# Mutating an antibody against a WXG100 helical surface

The surface covered by this antibody Fv was a stretch of helices on a WXG100 family type VII secretion target from Butyrivibrio. It offered exposed tyrosines among small polar residues, acidic side chains and the occasional lysine.

Target sequence: MGYSDGTISAQTEEVSSTGSQLSTFAENLQGYIDTAKSVVDTIVEDTEGAAKTTLDETFYDLYNDLAKYVTDLETLGSNVQTSASNMEMIDSTASGALTYQ

Starting binder: VH: EVQLQESGPSLVKPSQTLSLTCSVTGDSITIRKWSWIRKFPGNKLEYMGYIDLEDRTYYHPSLKSRISITRDTSKNQHYLQLSSVTTEDTATYYCANGSLSYWGEGTLVTVSA VL: DIVLTQSPATLSVTPGDSVSLSCRASQSVRNILHWYQQKSHESPRLLIKYADILVSGIPSRFSGSGSGTDFTLSINSVETEDFGMYFCQQSRSNHTTFGGGTKLEIK

A model of the two together, with the target as the first chain:
Amino acid sequence: MGYSDGTISAQTEEVSSTGSQLSTFAENLQGYIDTAKSVVDTIVEDTEGAAKTTLDETFYDLYNDLAKYVTDLETLGSNVQTSASNMEMIDSTASGALTYQ
Amino acid sequence: EVQLQESGPSLVKPSQTLSLTCSVTGDSITIRKWSWIRKFPGNKLEYMGYIDLEDRTYYHPSLKSRISITRDTSKNQHYLQLSSVTTEDTATYYCANGSLSYWGEGTLVTVSA
Amino acid sequence: DIVLTQSPATLSVTPGDSVSLSCRASQSVRNILHWYQQKSHESPRLLIKYADILVSGIPSRFSGSGSGTDFTLSINSVETEDFGMYFCQQSRSNHTTFGGGTKLEIK
């Protein structure tokens, strides 16, 4: 017996929406860390000596770690959306078989 | 999904001000940086500047005397104004987010008499 | 300004070839270098961020490498949809800049 499309379709839409929200959050976080980077870069340009190098290197390490976290969130958002697409493809295949009859 | 769309006149006369609108859907403009980029004939890309979430702006040094980037959070739009244009400002203009991961479709603006 | 020099300016290949595109920065940009593709009549599309991170949804035949001043975009087994312009872009400084581009065209 085939599947009803009501409950599966609703779950698929909710899963896809969660994936989109994760991607949006990742872009917002990227915006915040890029703003912080702009401020720090300005301060570094106005700083001299060993303090300049230390500030630049310390922030660069932090920035790189945060950029990796943003990438991980983007990957998670994409993986969630891919899972929703796979669920929708399975449901569409089952629905098509039922309508053919 | 975030979508960006440029709009404005496609033809501008020399010495006038070029004014473009970027309409953003699927996201609020209040929480991130928004950028303008242009592409000249010959495939040269130039980053023009940005406006950030606190209304601070950055402008390309060669444009700083002529450019203004602003936003209207109630309309979810941000704007480019470029004054005193010449034919050398003929380009396709794009809006984008701060990380340049989402781009509008672009709009060709021709500056000619 | 940080100048990005891309080479070659044009690269003519047959589908199935593997290619490498170069971007050299006039000063270190650490890993804060990104790659874009732009096909005719389309907007730029981000392919690689932070030198070597493949953007979600971009085919795995694209990869990036490098740090500091020398960067490479690699395409393993070029497909017909890959022809177009490729740009590098640095965001290490507040004044972001683009390279002059490499045109990938069919031989």

All structures and outcomes here were computed by comparing predicted complexes, and none was measured. Binder residues carry HC for the heavy chain or LC for the light chain, and unprefixed residues belong to the target. Numbering runs sequentially along each chain, without an antibody scheme. Each mutant was built on, and compared with, the best design so far, called the baseline.

## LC K49S

LC K49S was predicted to make the binder less potent at binding the target. Although a framework residue, LC K49 had packed against and hydrogen-bonded to T71 and formed a salt bridge with E74. The mutant could not be placed reliably, but serine probably lacked both the reach and the charge for this job.

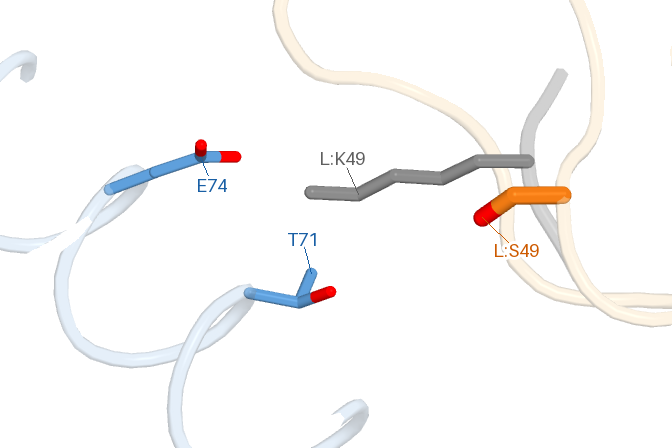
LC K49S beside T71 and E74, with the old side chain gray, the new one orange and target residues blue. Only one of the repeated predictions is pictured each time, with dashes for its possible hydrogen bonds; the discussion ignores those that don't recur across predictions.

## HC D52N + LC S93T

HC D52N + LC S93T reduced modelled target engagement. HC D52 had only grazed T35, and LC S93 had grazed K37 and D41. The mutant gave no trustworthy pose, and such marginal contacts did not explain the loss.

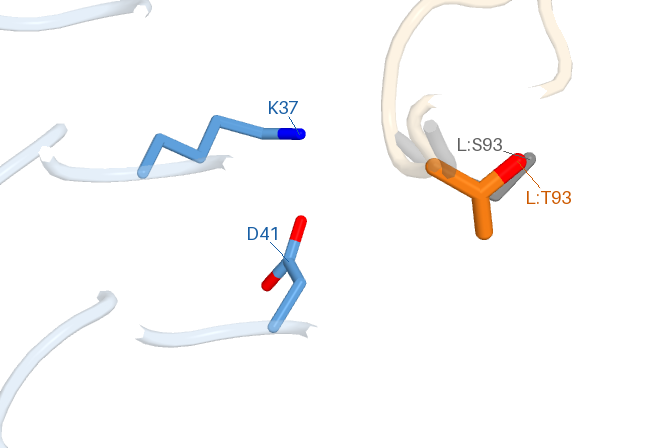
LC S93T near K37 and D41, with the mutant laid onto the baseline's pose.

## LC I53P

For LC I53P, binding was expected to be weaker than the baseline's. The isoleucine in CDR-L2 had rested against T71, and no dependable pose emerged with proline. Proline restricts the backbone and removes its amide hydrogen, so it may have distorted the loop.

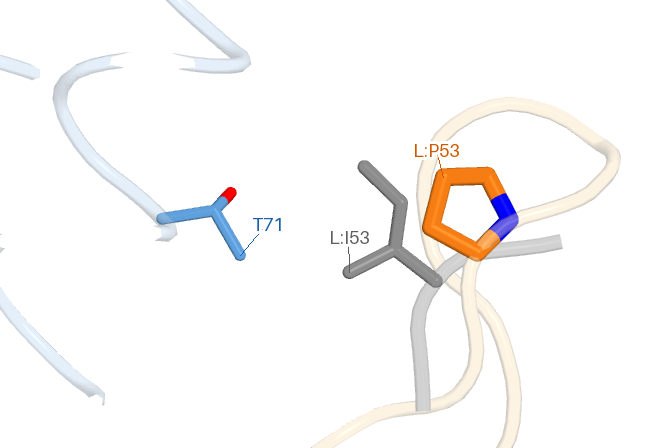
LC I53P beside T71.

## HC K33F

The HC K33F mutant gained a great deal of predicted affinity and became the baseline. The lysine in CDR-H1 had hardly reached D34 and S38, whereas phenylalanine lay against N28, G31 and Y32. Glycine leaves an open patch on a helix, which plausibly suited a flat ring. The pose shifted as well: HC I31 gained a backbone hydrogen bond to N28, HC Y50 bonded to T35, and HC S99 packed against E27.

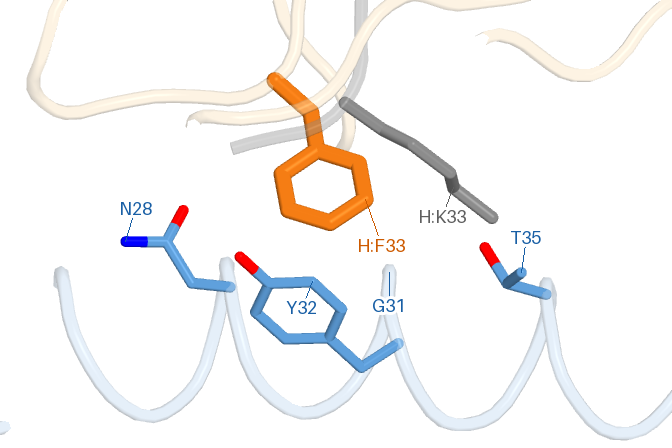
HC K33F among N28, G31, Y32 and T35, with the old binder laid onto the new pose.

## HC D52E + HC S99E + LC R30Y + LC I53R

With HC D52E + HC S99E + LC R30Y + LC I53R, computed binding stayed about the same, and the baseline was retained. HC E52 lost the aspartate's packing on Y32. At HC position 99, packing moved from E27 to Q30, with the new negative charge close to D34. LC Y30 kept contact with Y60 but replaced the D56 salt bridge with a hydrogen bond. LC R53 bonded to N64 and lay along K68 and T71, where isoleucine had only brushed T71. Gains and losses may have cancelled in the shifted pose.

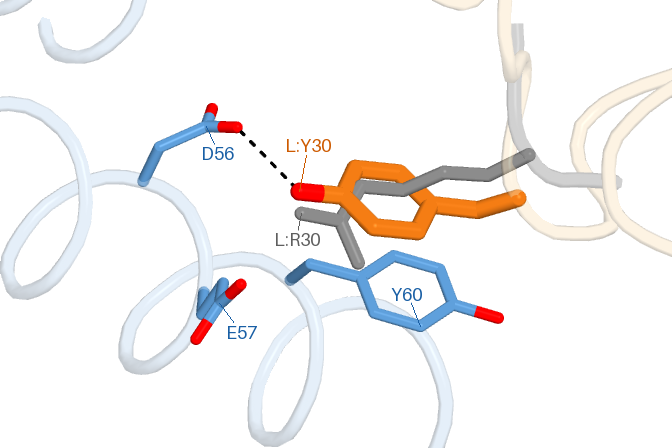
LC R30Y beside D56, E57 and Y60.

## HC L53I

HC L53I left predicted binding potency about equal and was not kept. This CDR-H2 side chain moved its packing from N28 to Y32, while HC S99 lost contact with E27. Either aliphatic shape seemed acceptable here.

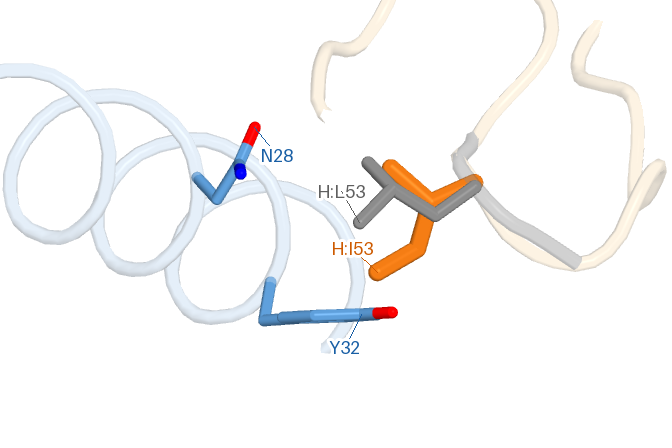
HC L53I near N28 and Y32.

## LC N31G + LC N94S

Modelled engagement fell with LC N31G + LC N94S. Glycine in CDR-L1 gave up hydrogen bonds to Y60 and N64. In CDR-L3, LC S94 still touched S38 but bonded to D41 instead of S38 and T42. Elsewhere, LC R30 switched its salt bridge from D56 to D61, and LC K49 lost its bond to T71. The disturbance spread across the light chain and could not be assigned to either mutation.

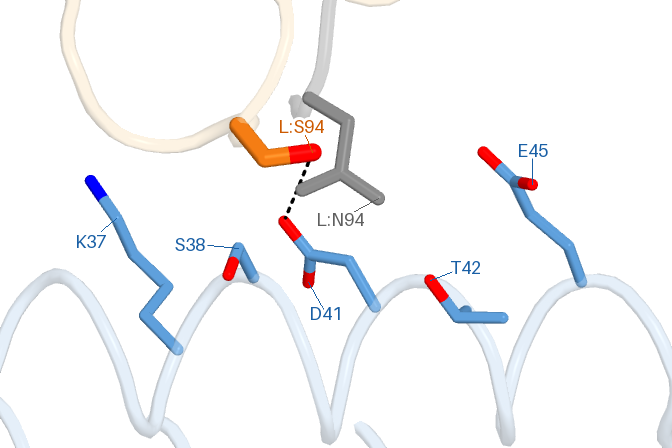
LC N94S with K37, S38, D41, T42 and E45.

## HC R32I + HC S101K

HC R32I + HC S101K was expected to bind more strongly, and both mutations were carried forward. HC I32 traded the arginine's salt bridge with E27 for packing on G31 and Y32. In CDR-H3, HC K101 lay against E27 and paired with E74, where serine had made no consistent contact. The pose shifted, taking HC F33 from N28, G31 and Y32 to T35. The new nonpolar packing, the new charge pair or both could have helped.

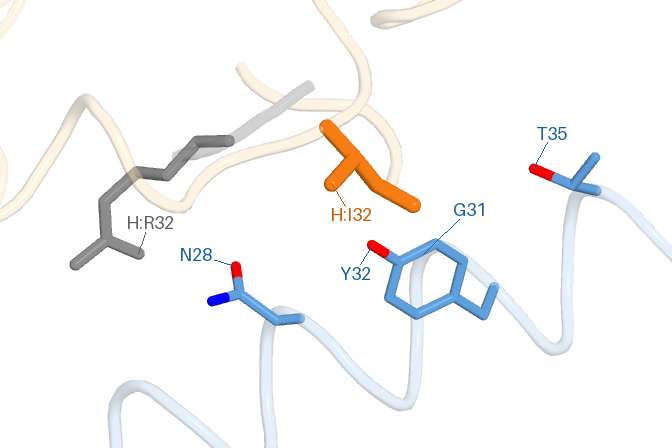
HC R32I near N28, G31, Y32 and T35, with the old binder laid onto the new pose.

## HC I32L + HC Y50F + LC R30L + LC S93G

The HC I32L + HC Y50F + LC R30L + LC S93G mutant lost predicted affinity. HC L32 kept Y32 but exchanged G31 for packing and a backbone bond at N28, and LC G93 made a backbone bond to K37. However, HC F50 lacked the hydroxyl that had bonded to S38, and LC L30 touched Y60 without pairing with D56. These polar losses may have outweighed the gains.

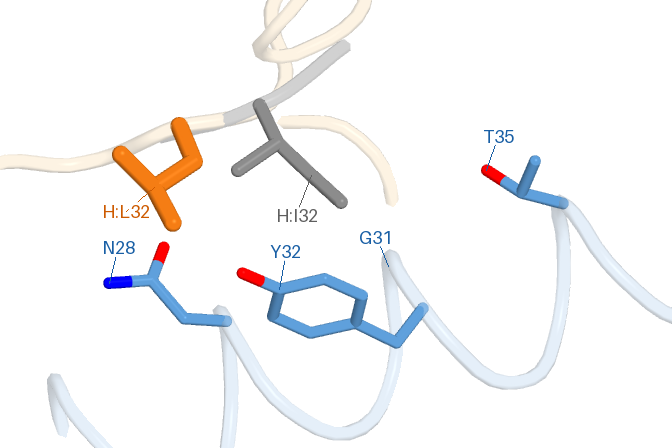
HC I32L beside N28, G31, Y32 and T35.

## LC N31T + LC Y50I + LC S56A + LC R92E

With LC N31T + LC Y50I + LC S56A + LC R92E, computed binding strengthened, and all four mutations entered the baseline. LC T31 lost N64 but added a backbone bond to Y60. LC I50 still packed against Y63 and A67, without the tyrosine's hydrogen bonds to Q30 and Y63. LC A56 exchanged a bond to S78 for packing on E74 and T75.

LC R92 had paired with D41 and D56 while sitting near the like-charged K37. Glutamate gave up those pairs and formed a salt bridge with K37, plausibly relieving repulsion. Across the interface, HC D27 gained contacts with Q21 and T24, and HC S28 with Q21. No single mutation could be credited.

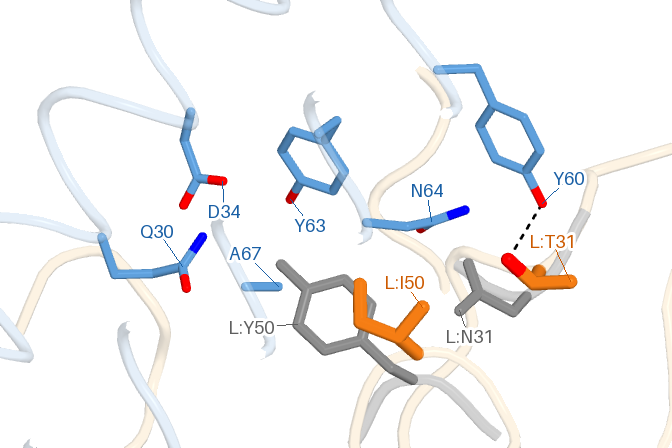
LC Y50I and LC N31T with Q30, D34, Y60, Y63, N64 and A67.

## HC S28T + HC I31V + LC R30D + LC N94A

HC S28T + HC I31V + LC R30D + LC N94A was predicted to make a far less potent binder. HC S28 had bonded to Q21 and LC N94 to S38, while HC I31 had only skimmed T24 and N28. LC R30 had paired with D56, which aspartate might repel, but without a reliable pose this remained conjecture.

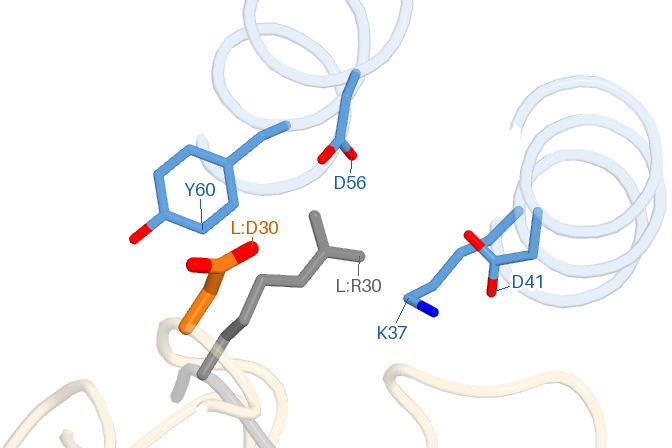
LC R30D near K37, D41, D56 and Y60.

## HC S99N + LC K49T

HC S99N + LC K49T lowered modelled engagement. HC N99 kept a hydrogen bond to E27 and added packing on Q30, although HC N97 lost its own bond to E27. LC T49 scarcely reached T71, losing the lysine's hydrogen bond there and its salt bridge with E74. Together with LC K49S, this suggested that short hydroxyl side chains were poor substitutes for that lysine.

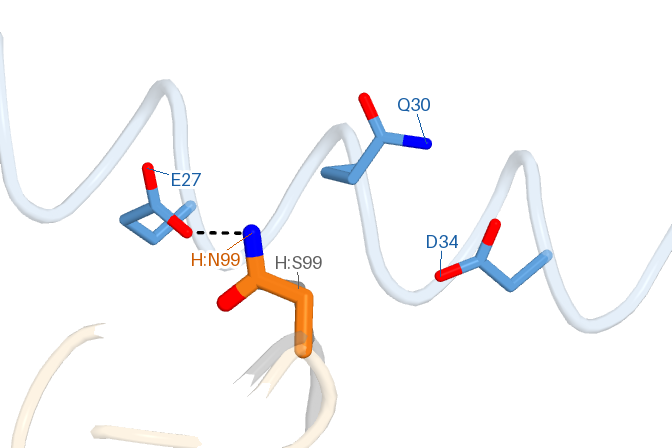
HC S99N beside E27, Q30 and D34.

## LC T31G + LC S91G

For LC T31G + LC S91G, expected binding was on par with the baseline, which stayed in place. LC G31 lost side-chain contact with Y60 but kept the backbone bond, and LC position 91 merely brushed K37 before and after. That surviving backbone bond may explain why glycine was tolerated here, whereas the earlier LC G31 had held no stable contact.

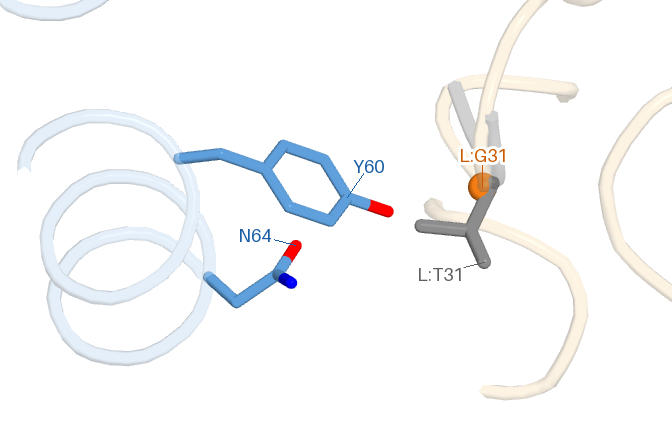
LC T31G near Y60 and N64.

## HC D27Q + HC I32V + LC R30F + LC I50V

The HC D27Q + HC I32V + LC R30F + LC I50V mutant suffered a large loss of predicted affinity. HC Q27 bonded to N28, leaving S20, Q21 and T24. HC V32 lost Y32 and its backbone bond to N28, while LC V50 moved from Y63 and A67 to N64. LC F30 lay against D56, E57 and Y60 but could form no salt bridge. The pose shifted, and HC S28 and HC I29 also let go of Q21. The loosening of this end of CDR-H1 probably contributed.

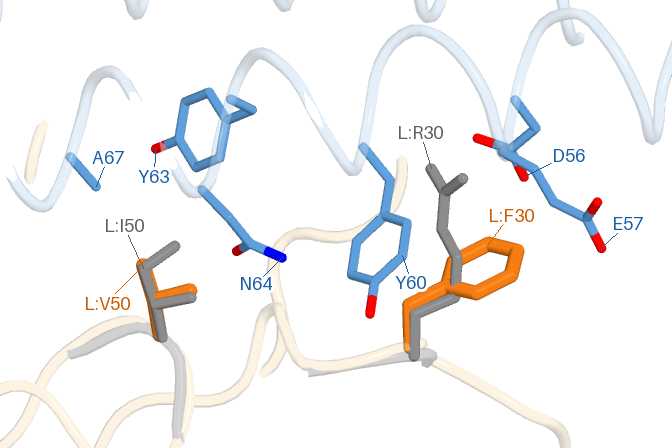
LC R30F and LC I50V with D56, E57, Y60, Y63, N64 and A67, the old binder laid onto the new pose.

## HC Y102H + LC N94Q

With HC Y102H + LC N94Q, computed binding weakened sharply. HC Y102 in CDR-H3 had covered T24 and E27; histidine packed against and bonded to E27 but lost T24. LC Q94 preserved the bond to S38. Elsewhere, HC S28 lost its bond to Q21 and HC S99 its bond to E27. The larger ring may have supported this region, though neither mutation was tested alone.

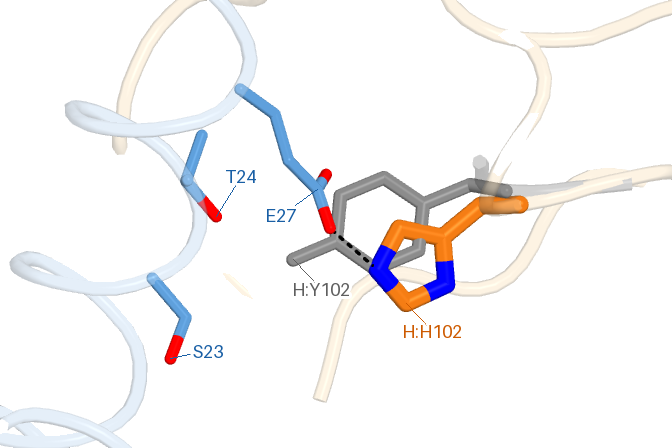
HC Y102H beside S23, T24 and E27.

## HC I29F + HC I32E + LC R30M + LC E92L

HC I29F + HC I32E + LC R30M + LC E92L greatly lowered predicted binding potency, and no convincing pose emerged. HC I29 had fitted against Q21 and T24, where phenylalanine may have been too bulky. HC E32 put a charge where isoleucine had covered N28 and Y32. The LC mutations removed the charges that had paired with D56 and K37. Any of these could have hurt.

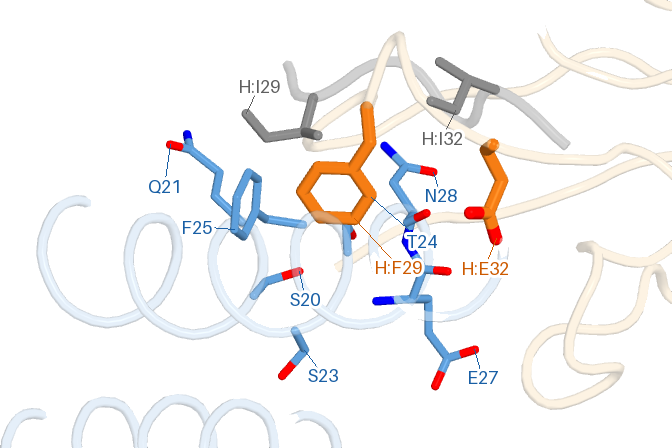
HC I29F and HC I32E near Q21, T24, F25, E27 and N28, with the mutant laid onto the baseline's pose.

## HC S28Y + HC I29T + LC R30Y + LC I53H

Modelled engagement was much reduced by HC S28Y + HC I29T + LC R30Y + LC I53H, and the binder's placement became uncertain. HC S28 had bonded to Q21, HC I29 had covered Q21 and T24, LC R30 had held D56 and Y60, and LC I53 had rested on K68 and T71. LC R30Y had appeared in a neutral mutant on an earlier baseline, so the other mutations were plausible, but unproven, causes.

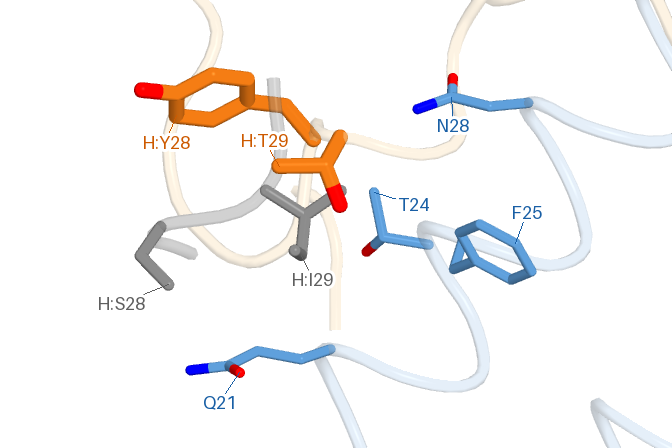
HC I29T and HC S28Y near Q21, T24, F25 and N28, with the mutant laid onto the baseline's pose.

## What this target wants from a binder

The best design carried HC R32I + HC K33F + HC S101K + LC N31T + LC Y50I + LC S56A + LC R92E. It was predicted to bind far better than the start, with moderate confidence in its interface.

Final binder: VH: EVQLQESGPSLVKPSQTLSLTCSVTGDSITIIFWSWIRKFPGNKLEYMGYIDLEDRTYYHPSLKSRISITRDTSKNQHYLQLSSVTTEDTATYYCANGSLKYWGEGTLVTVSA VL: DIVLTQSPATLSVTPGDSVSLSCRASQSVRTILHWYQQKSHESPRLLIKIADILVAGIPSRFSGSGSGTDFTLSINSVETEDFGMYFCQQSESNHTTFGGGTKLEIK

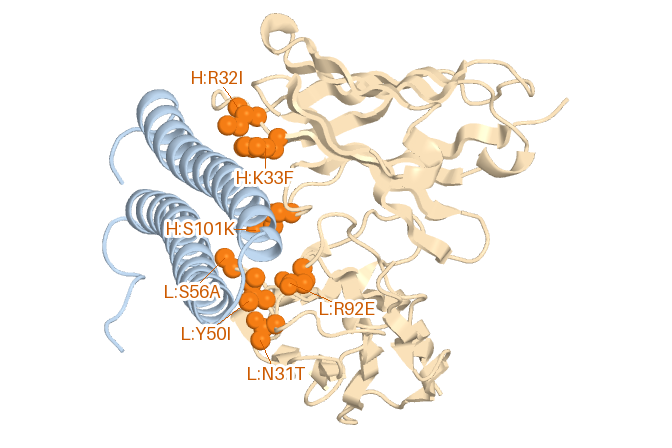
The final complex, with the target pale blue, the binder pale orange and side chains that differ from the start as orange spheres.

The predictions favored nonpolar cover over G31 and Y32, from an aromatic ring at HC position 33 and isoleucine at HC position 32. HC K33F was the only gain traced to a single mutation. Further along that helix, HC D27, HC S28, HC I29 and HC Y102 held the Q21 and T24 region, while polar HC N97 and HC S99 bonded to E27. Around the other tyrosines, LC I32 and LC I50 supplied aliphatic packing, and LC T31 bonded to Y60.

They also favored charges matched to their local partners: LC K49 and HC K101 at E74, LC R30 at D56, and LC E92 at K37. They argued against shortening LC K49 or placing proline at LC position 53. Less certainly, because those mutations came in groups, they discouraged extra bulk at HC positions 28 and 29, acid at HC position 32 or LC position 30, and a smaller ring at HC position 102.